A nanobody against a DUF6916 domain-containing protein

The target was a DUF6916 domain-containing protein from unclassified Acidobacteriota, possibly just one domain of it: MTHAALTENLNTKFVIRYGDADALELELTEISKPTVTRRQEFFSIIFRGPRDRFLPQGTYHMEHDKLGQFDLFLVPVEQDQNSYYYQAVFNRLYPSPPDDAARATEQN

The starting nanobody was: DVQLQESGGGLVQAGGSLRLSCAASGSISLFNIHGWWRQAPGKEREFVARILDGEFTRLADSVKGRFTISIDSAENTLALQMNRLKPEDTAVYYCFATGGTAYWGQGTQVTVSS

Computed backbone of the complex, before any changes:
């Protein structure tokens, strides 16, 4: 899932499913600017969720009408009287097209 | 691998001020959210303040206008300036930082006497 795709879906609803009947709606409210280096792309997003159900730090299965299904690790980072807020990060390491054969050159 | 250490807690009279600091063992720039939570006796840990990307701050309504959060990149520290303190601000204050997984300090006690 890319920074561009998430940016196009800012302020939209994402759903966490619990079993068959239970669901929790989160709203994508913030996206950080990406930090791009030769070996890494990093950015983070903030979800807003309802104050009456707290999500402890952990991995949650999420669904979005346009983005499909995915697992995200969420960390609680803020609260106010009406909401909890959660961070997810996207950290893509660019594999150098290194000399993998040379690095893995080895004996057995 | 990263350790956070708070300092600056103590006992203060109502109406007074304190400045908390949080030093990191690694570069503070490894995290894009830094902040403070607190826990009073018999209560759940509650949000105080956070700063995103060193720029975008949010404070809890109960401290807005009295507390200020800041980062000193040169000193590799996070700070919380607490003014016009009230007895209700009495708590253990925890520094936290996250860029994926959250890291927490051990906490520093702030006690505001009436």
């Amino acid at each position: 899932m890319t920074h561009a795709a998430l940016t196009e879906n800012l302020n939209t609803k994402f759903v966490i499913r619990y079993g068959d009947a239970d669901a929790l709606e989160l709203e994508l409210t913030e996206i950080s600017k990406p930090t791009v280096t030769r070996r890494q792309e990093f950015f983070s997003i903030i979800f807003r969720g309802p104050r009456d159900r707290f999500l402890p730090q952990g991995t949650y299965h999420m669904e979005h009408d346009k983005l499909g299904q995915f697992d995200l690790f969420l960390v609680p980072v803020e609260q106010d009287q009406n909401s909890y807020y959660y961070q997810a990060v996207f950290n893509r390491l660019y594999p150098s097209p290194p000399d993998d054969a040379a690095r893995a050159t080895e004996q057995n | 691998d990263v350790q956070l250490q708070e300092s600056g807690g103590g006992l203060v009279q109502a109406g007074g001020s304190l400045r908390l600091s949080c030093a990191a063992s690694g570069s503070i720039s490894l995290f894009n959210i830094h902040g403070w939570w607190r826990q009073a006796p018999g209560k759940e840990r509650e949000f105080v303040a956070r700063i995103l990307d060193g720029e975008f701050t949010r404070l809890a309504d109960s401290v807005k206008g009295r507390f200020t959060i800041s980062i000193d990149s040169a000193e590799n520290t996070l700070a919380l300036q607490m003014n016009r303190l009230k007895p209700e601000d009495t708590a253990v204050y925890y520094c936290f930082a996250t860029g994926g997984t959250a890291y927490w300090g051990q906490g520093t006690q702030v006690t505001v006497s009436s």

The site lay mainly on target strands, taking in Glu30, Ser44, Ile46, Phe73, the stretch from Val75 to Asp80, Gln87 and Val89, with loop residues such as Ser32 and Gln57. We number each chain sequentially, without an antibody scheme, and every mutation we discuss was in the binder. All structures and effects on binding were computed, and none was tested by experiment. At the outset, the model could not place the nanobody on the target with confidence.

Round 1. We begin with p.Asn32Pro, in the first binding loop, CDR1. Computed binding went down. Proline restricts the backbone and lacks asparagine's hydrogen-bonding amide, but neither version had a reliable pose, so contacts could not explain the decline. The starting sequence remained the best design so far.

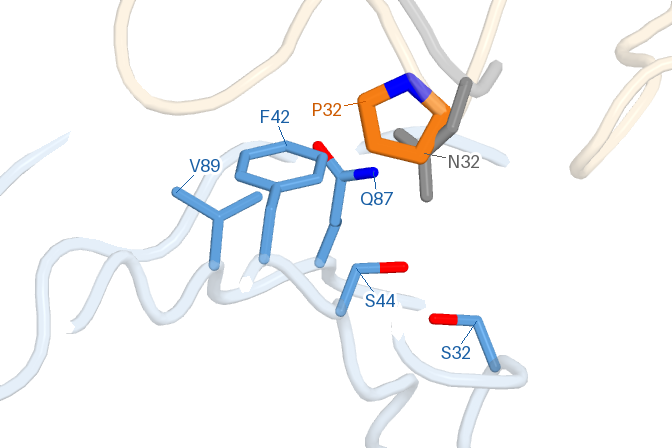
Binder p.Asn32Pro near target Phe42, Ser44 and Gln87, with the old side chain gray, the new one orange and target residues blue. In every panel, a dashed line is a polar contact in that particular model; only those that persist from model to model count as bonds in the text.

Round 2. Next came p.Ile33Thr/p.Ala102Gln, in CDR1 and CDR3, which was inferior by the score. Both positions became more polar. With the placement still uncertain, we could not trace the loss to either, and neither was kept.

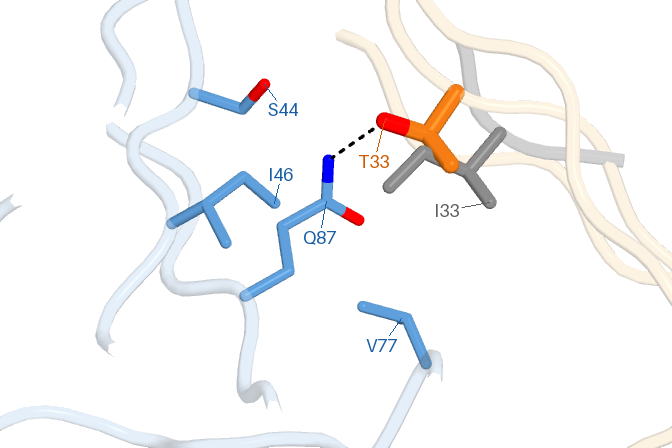
Binder p.Ile33Thr near target Ile46, Val77 and Gln87.

Round 3. With p.Ile33Leu/p.Asp53Glu, in CDR1 and CDR2, computed binding rose sharply. A credible pose emerged, in which Leu33 lay against target Val77 and Gln87, while Glu53 touched and hydrogen-bonded to target Ser32. Leucine's branch, farther from the backbone, may have fitted the strand surface better, and glutamate's extra carbon may have brought the loop serine within reach. The two shared the credit, and this became the best design so far.

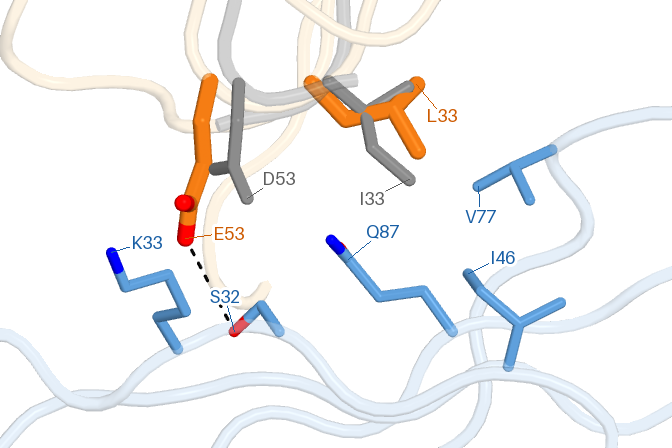
Binder p.Ile33Leu/p.Asp53Glu with target Ser32, Val77 and Gln87.

Round 4. The pair p.Arg58Lys/p.Phe96Leu, in CDR2 and CDR3, was less likely to bind, by the model. Lysine preserved arginine's salt bridge to target Glu78, but Leu96 did not maintain the phenylalanine's contact with target Val77. Binder Thr101 and Ala102 also lost their hydrogen bonds to target Gln57. Perhaps the smaller side chain left CDR3 less well supported, although the lysine could have contributed. We stayed with the round 3 design.

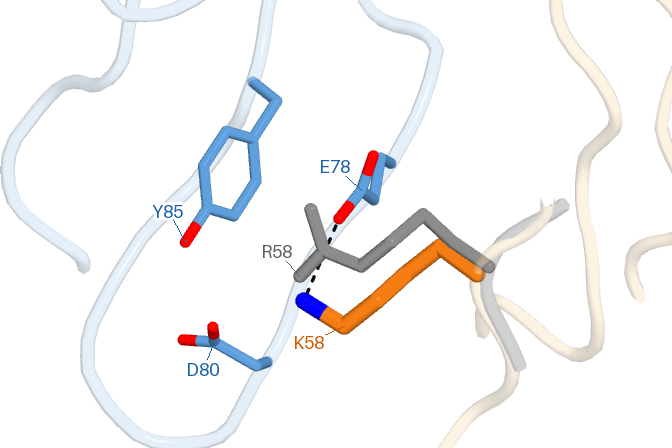
Binder p.Arg58Lys near target Glu78, Asp80 and Tyr85.

Round 5. For p.Asn32Gln/p.Gly100Ile, in CDR1 and CDR3, computed binding fell steeply. Asn32 had rested on target Phe42 and hydrogen-bonded to target Ser44 and Gln87, while Gly100 had grazed target Phe73, Val75, Gln87 and Val89. The variant could no longer be placed reliably and was dropped. Both side chains grew, so crowding was plausible at either.

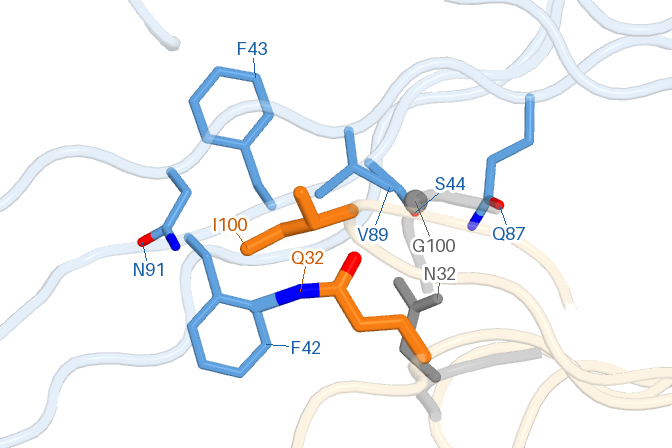
Binder p.Asn32Gln/p.Gly100Ile near target Phe42, Ser44, Gln87 and Val89.

Round 6. A single CDR3 mutation, p.Thr101Pro, was superior by the score. It gave up threonine's hydrogen bond to target Gln57 for only light contact with that residue and target Phe73. Elsewhere, binder Leu52 settled against target Glu30. The local contacts hardly explained the gain, but proline may have stiffened the loop in a useful shape. Pro101 joined the best design so far.

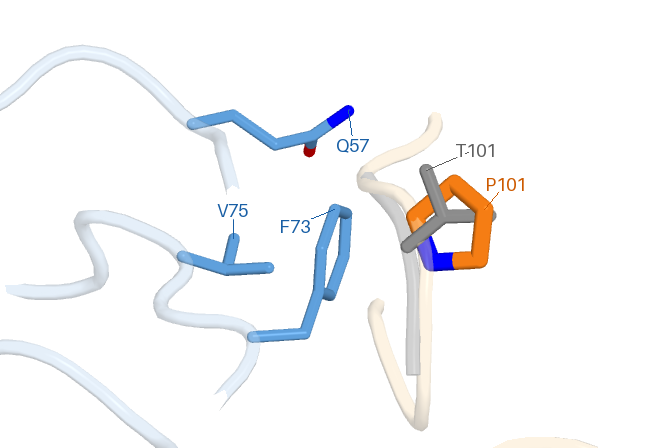
Binder p.Thr101Pro with target Gln57, Phe73 and Val75.

Round 7. The mutations p.Phe96Ser/p.Thr98Ser, both in CDR3, made the nanobody much less likely to bind, by the model. Phe96 had covered target Val77, and Thr98 had leaned on target Val75. Ser96 found no lasting partner, while Ser98 hydrogen-bonded to target Gln87 instead. That bond apparently could not repay the loss of nonpolar contact with the valines, and the pair was set aside.

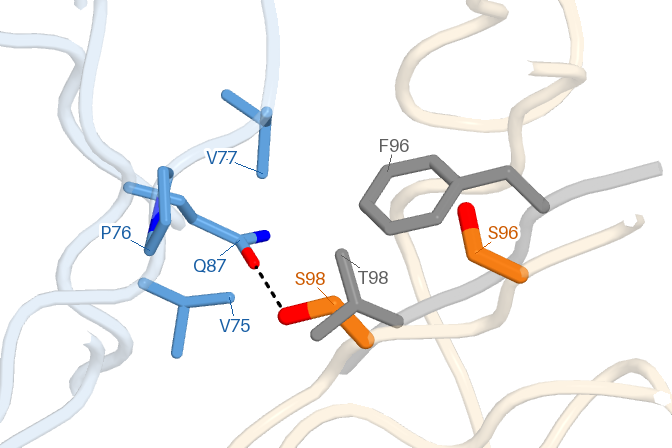
Binder p.Phe96Ser/p.Thr98Ser near target Val75, Val77 and Gln87.

Round 8. Then came p.Leu33Thr/p.Thr98Val, in CDR1 and CDR3, far inferior by the score. Thr33 still met target Val77 and now hydrogen-bonded to target Gln87, and Val98 touched both target Val75 and Gln87. Binder Asn32 traded its bond to Gln87 for contact with target Ser44 and Val89, while framework Trp37 came away from target Glu78 and Gln79. These wider changes suggested a shift in how the nanobody sat. Neither mutation was carried forward.

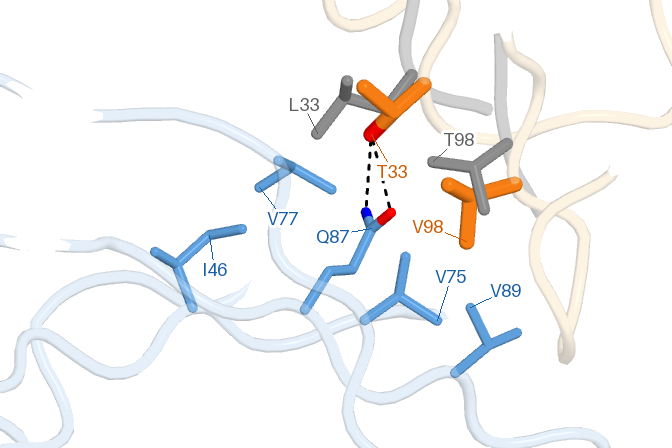
Binder p.Leu33Thr/p.Thr98Val with target Val75, Val77 and Gln87.

Round 9. With p.Ala102Tyr alone, in CDR3, computed binding went down a long way. Alanine's backbone had hydrogen-bonded to target Gln57, whereas tyrosine lay against target Gln57 and Val75 without that bond. Accommodating the ring may have displaced the backbone. Ala102 stayed.

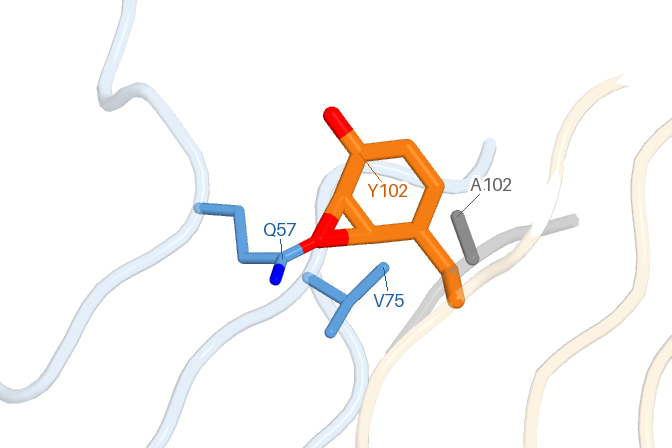
Binder p.Ala102Tyr with target Gln57 and Val75.

Round 10. Back in CDR1, p.Asn32Arg/p.Leu33Pro was far less likely to bind, by the model. No dependable pose remained to show the hydrogen bonds at position 32 or the contacts of position 33 with target Val77 and Gln87. Arginine may have been too long, or proline may have distorted the loop. Both were discarded.

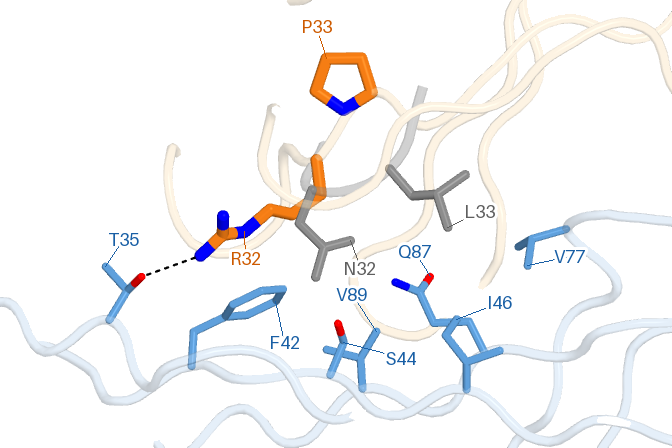
Binder p.Asn32Arg/p.Leu33Pro near target Phe42, Ser44, Val77 and Gln87.

Round 11. In CDR3, p.Phe96Leu/p.Gly100Phe sent computed binding sharply down. The pair removed the ring that had covered target Val77 and added one where glycine had skimmed target Phe73, Val75 and Val89. The model lost confidence in the placement, so a gap at one position and crowding at the other were only possibilities. The round 6 design stood.

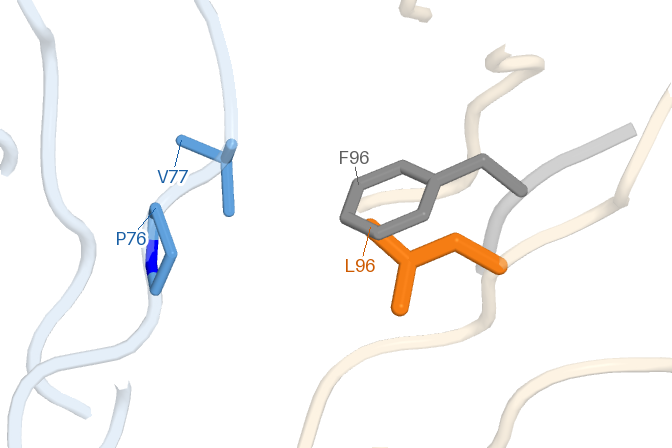
Binder p.Phe96Leu near target Pro76 and Val77.

Round 12. The combination p.Arg50Leu/p.Pro101Leu, in CDR2 and CDR3, was greatly inferior by the score. Arg50 had formed salt bridges with target Glu30 and Glu78, which an uncharged leucine cannot do. Pro101, lightly touching target Gln57 and Phe73, gave way to a more flexible residue. Either change might have accounted for the unresolved pose, and neither was retained.

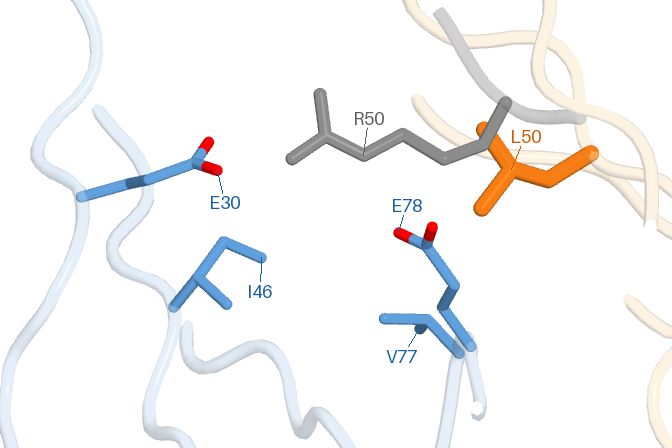
Binder p.Arg50Leu near target Glu30 and Glu78.

Round 13. With p.Asn32Ser/p.Gly100Ala, in CDR1 and CDR3, computed binding went up. Ser32 kept the hydrogen bond to target Gln87 while giving up asparagine's contacts with target Phe42 and Ser44. Ala100 sat against target Phe73, which glycine had only brushed. A methyl group may have been enough to fill that space, but the round did not separate its effect from serine's. Both entered the best design so far.

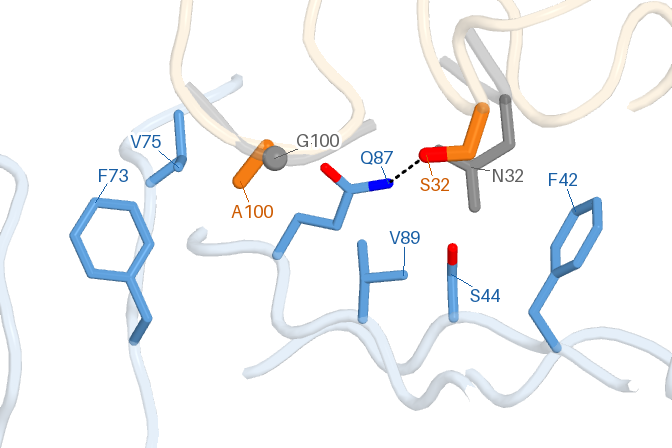
Binder p.Asn32Ser/p.Gly100Ala with target Phe42, Ser44, Phe73 and Gln87.

Round 14. On its own, the CDR1 mutation p.Leu33Thr left the design much less likely to bind, by the model. Leucine had spanned target Val77 and Gln87, and with threonine there was no trustworthy pose. This isolated the importance of Leu33, which was kept. Its longer, nonpolar side chain probably suited the surface better.

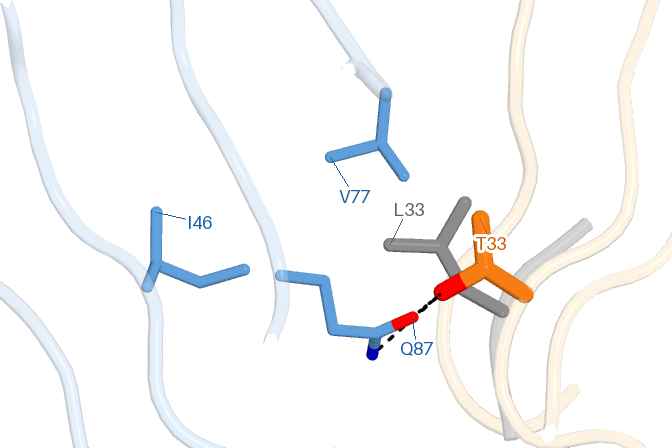
Binder p.Leu33Thr near target Ile46, Val77 and Gln87.

Round 15. For p.Leu33Thr/p.Ala100Tyr, in CDR1 and CDR3, computed binding dropped heavily. Thr33 touched target Val77 and bonded to target Gln87, and Tyr100 met target Phe73 as alanine had. In the framework, Trp37 left target Gln79 and gained Pro76, while Phe47 reached target Val77. Binder Thr98 gained a hydrogen bond to Gln87, but Ala102 lost its bond to target Gln57. The new contacts seemed to reflect a less favorable seating, and the pair was rejected.

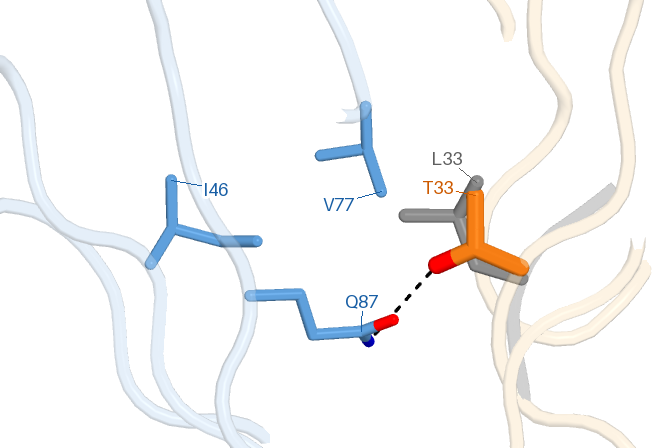
Binder p.Leu33Thr with target Ile46, Val77 and Gln87.

Round 16. Pairing p.Phe56Leu/p.Ala100Tyr, in CDR2 and CDR3, gave a design far inferior by the score. Position 56 stayed peripheral, grazing target Glu30 and now Ile31, and binder Leu52 gained contact with target Ile46. Tyr100 still met target Phe73, but binder Pro101, which by now rested on that ring, lost it, and Ala102 again let go of target Gln57. The tyrosine may have pushed its neighbors away, although it was not tested alone. Neither mutation was kept.

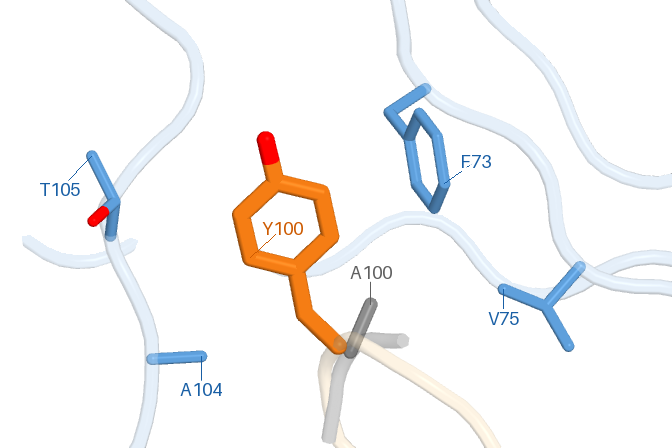
Binder p.Ala100Tyr with target Phe73 and Val75.

Round 17. With p.Phe56Leu/p.Ala102Tyr, also in CDR2 and CDR3, the nanobody was far less likely to bind, by the model. Leu56 skimmed target Glu30 much as phenylalanine had. Tyr102 lay on target Val75 and Pro76 and hydrogen-bonded to the latter's backbone, but the bond to target Gln57 disappeared and binder Pro101 left target Phe73. As in round 9, the ring seemed to gain contacts at the expense of the loop's position. The round 13 design stood.

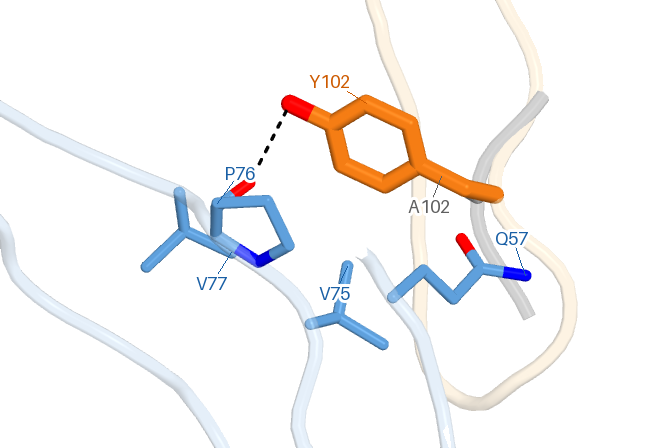
Binder p.Ala102Tyr with target Gln57, Val75 and Pro76.

Round 18. Within CDR3, p.Thr98Val/p.Ala100Tyr lowered computed binding greatly. Thr98 and Ala100 had rested on target Val75 and Phe73, respectively, and the variant had no convincing placement. Valine is about threonine's size, making tyrosine's bulk a natural suspect, but the lost hydroxyl could also have mattered. Both were dropped.

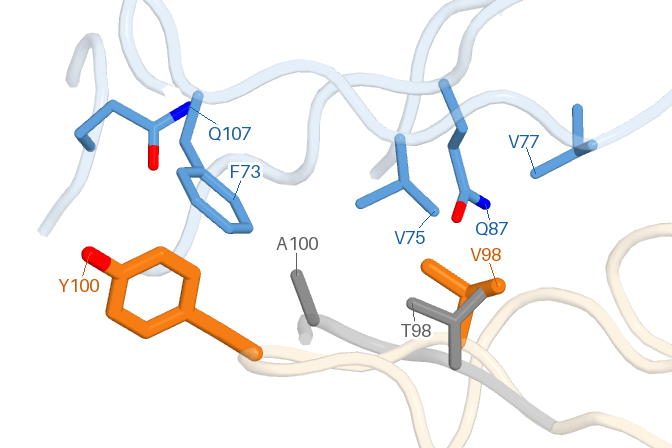
Binder p.Thr98Val/p.Ala100Tyr near target Phe73, Val75 and Gln87.

Round 19. The CDR3 mutation p.Ala102Tyr, now alone on the round 13 design, was much inferior by the score. Where alanine's backbone had bonded to target Gln57, the model offered no secure pose at all. This agreed with the earlier suggestion that a large ring did not suit the position, and alanine was retained.

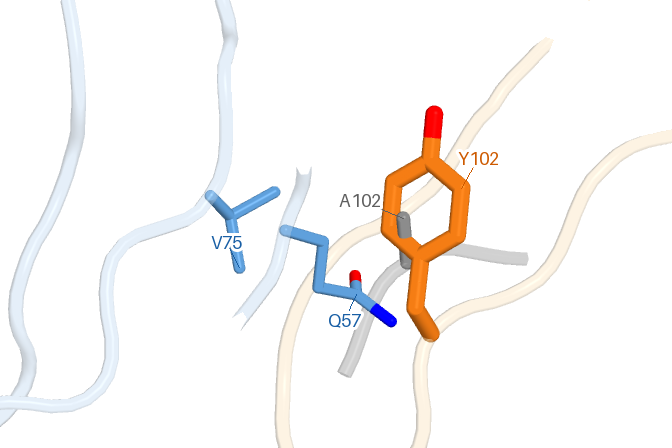
Binder p.Ala102Tyr, laid onto the earlier design's pose, near target Gln57 and Val75.

The best design overall came from round 13 and carried p.Asn32Ser/p.Ile33Leu/p.Asp53Glu/p.Gly100Ala/p.Thr101Pro. Its computed binding was far above that of the start, with a moderately confident interface. Its sequence was: DVQLQESGGGLVQAGGSLRLSCAASGSISLFSLHGWWRQAPGKEREFVARILEGEFTRLADSVKGRFTISIDSAENTLALQMNRLKPEDTAVYYCFATGAPAYWGQGTQVTVSS

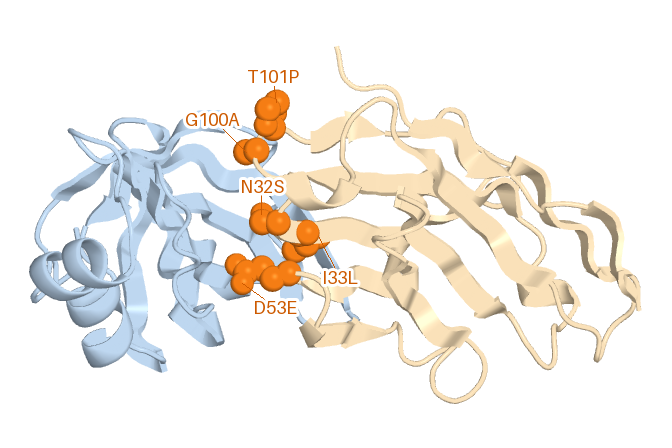
The whole final complex, with the target pale blue, the binder pale orange and side chains that differ from the start as orange spheres.

So what did this target want? The predictions favored nonpolar cover for its strand valines, with binder Leu33 and Phe96 on Val77 and Thr98 on Val75, supported by framework Trp37 and Phe47 around Glu78. Target Glu30 and Glu78 were met by positive charge, from binder Arg50 for both and Arg58 for Glu78, with Leu52 resting on Glu30. Small, polar binder Ser32 bonded to target Gln87, and binder Glu53 reached target Ser32. In CDR3, the predictions favored compact residues, with Ala100 and Pro101 against target Phe73 and Ala102 presenting its backbone to target Gln57.

The clearest things to avoid, by the model, were threonine at binder position 33 and tyrosine at 102. Larger side chains at 32 or 100, smaller ones at 96 and loss of the charge at 50 also fared poorly, though always alongside another mutation. Added hydrogen bonds and larger rings did not by themselves raise computed binding, and the predictions favored modest side chains that preserved the fit across the site.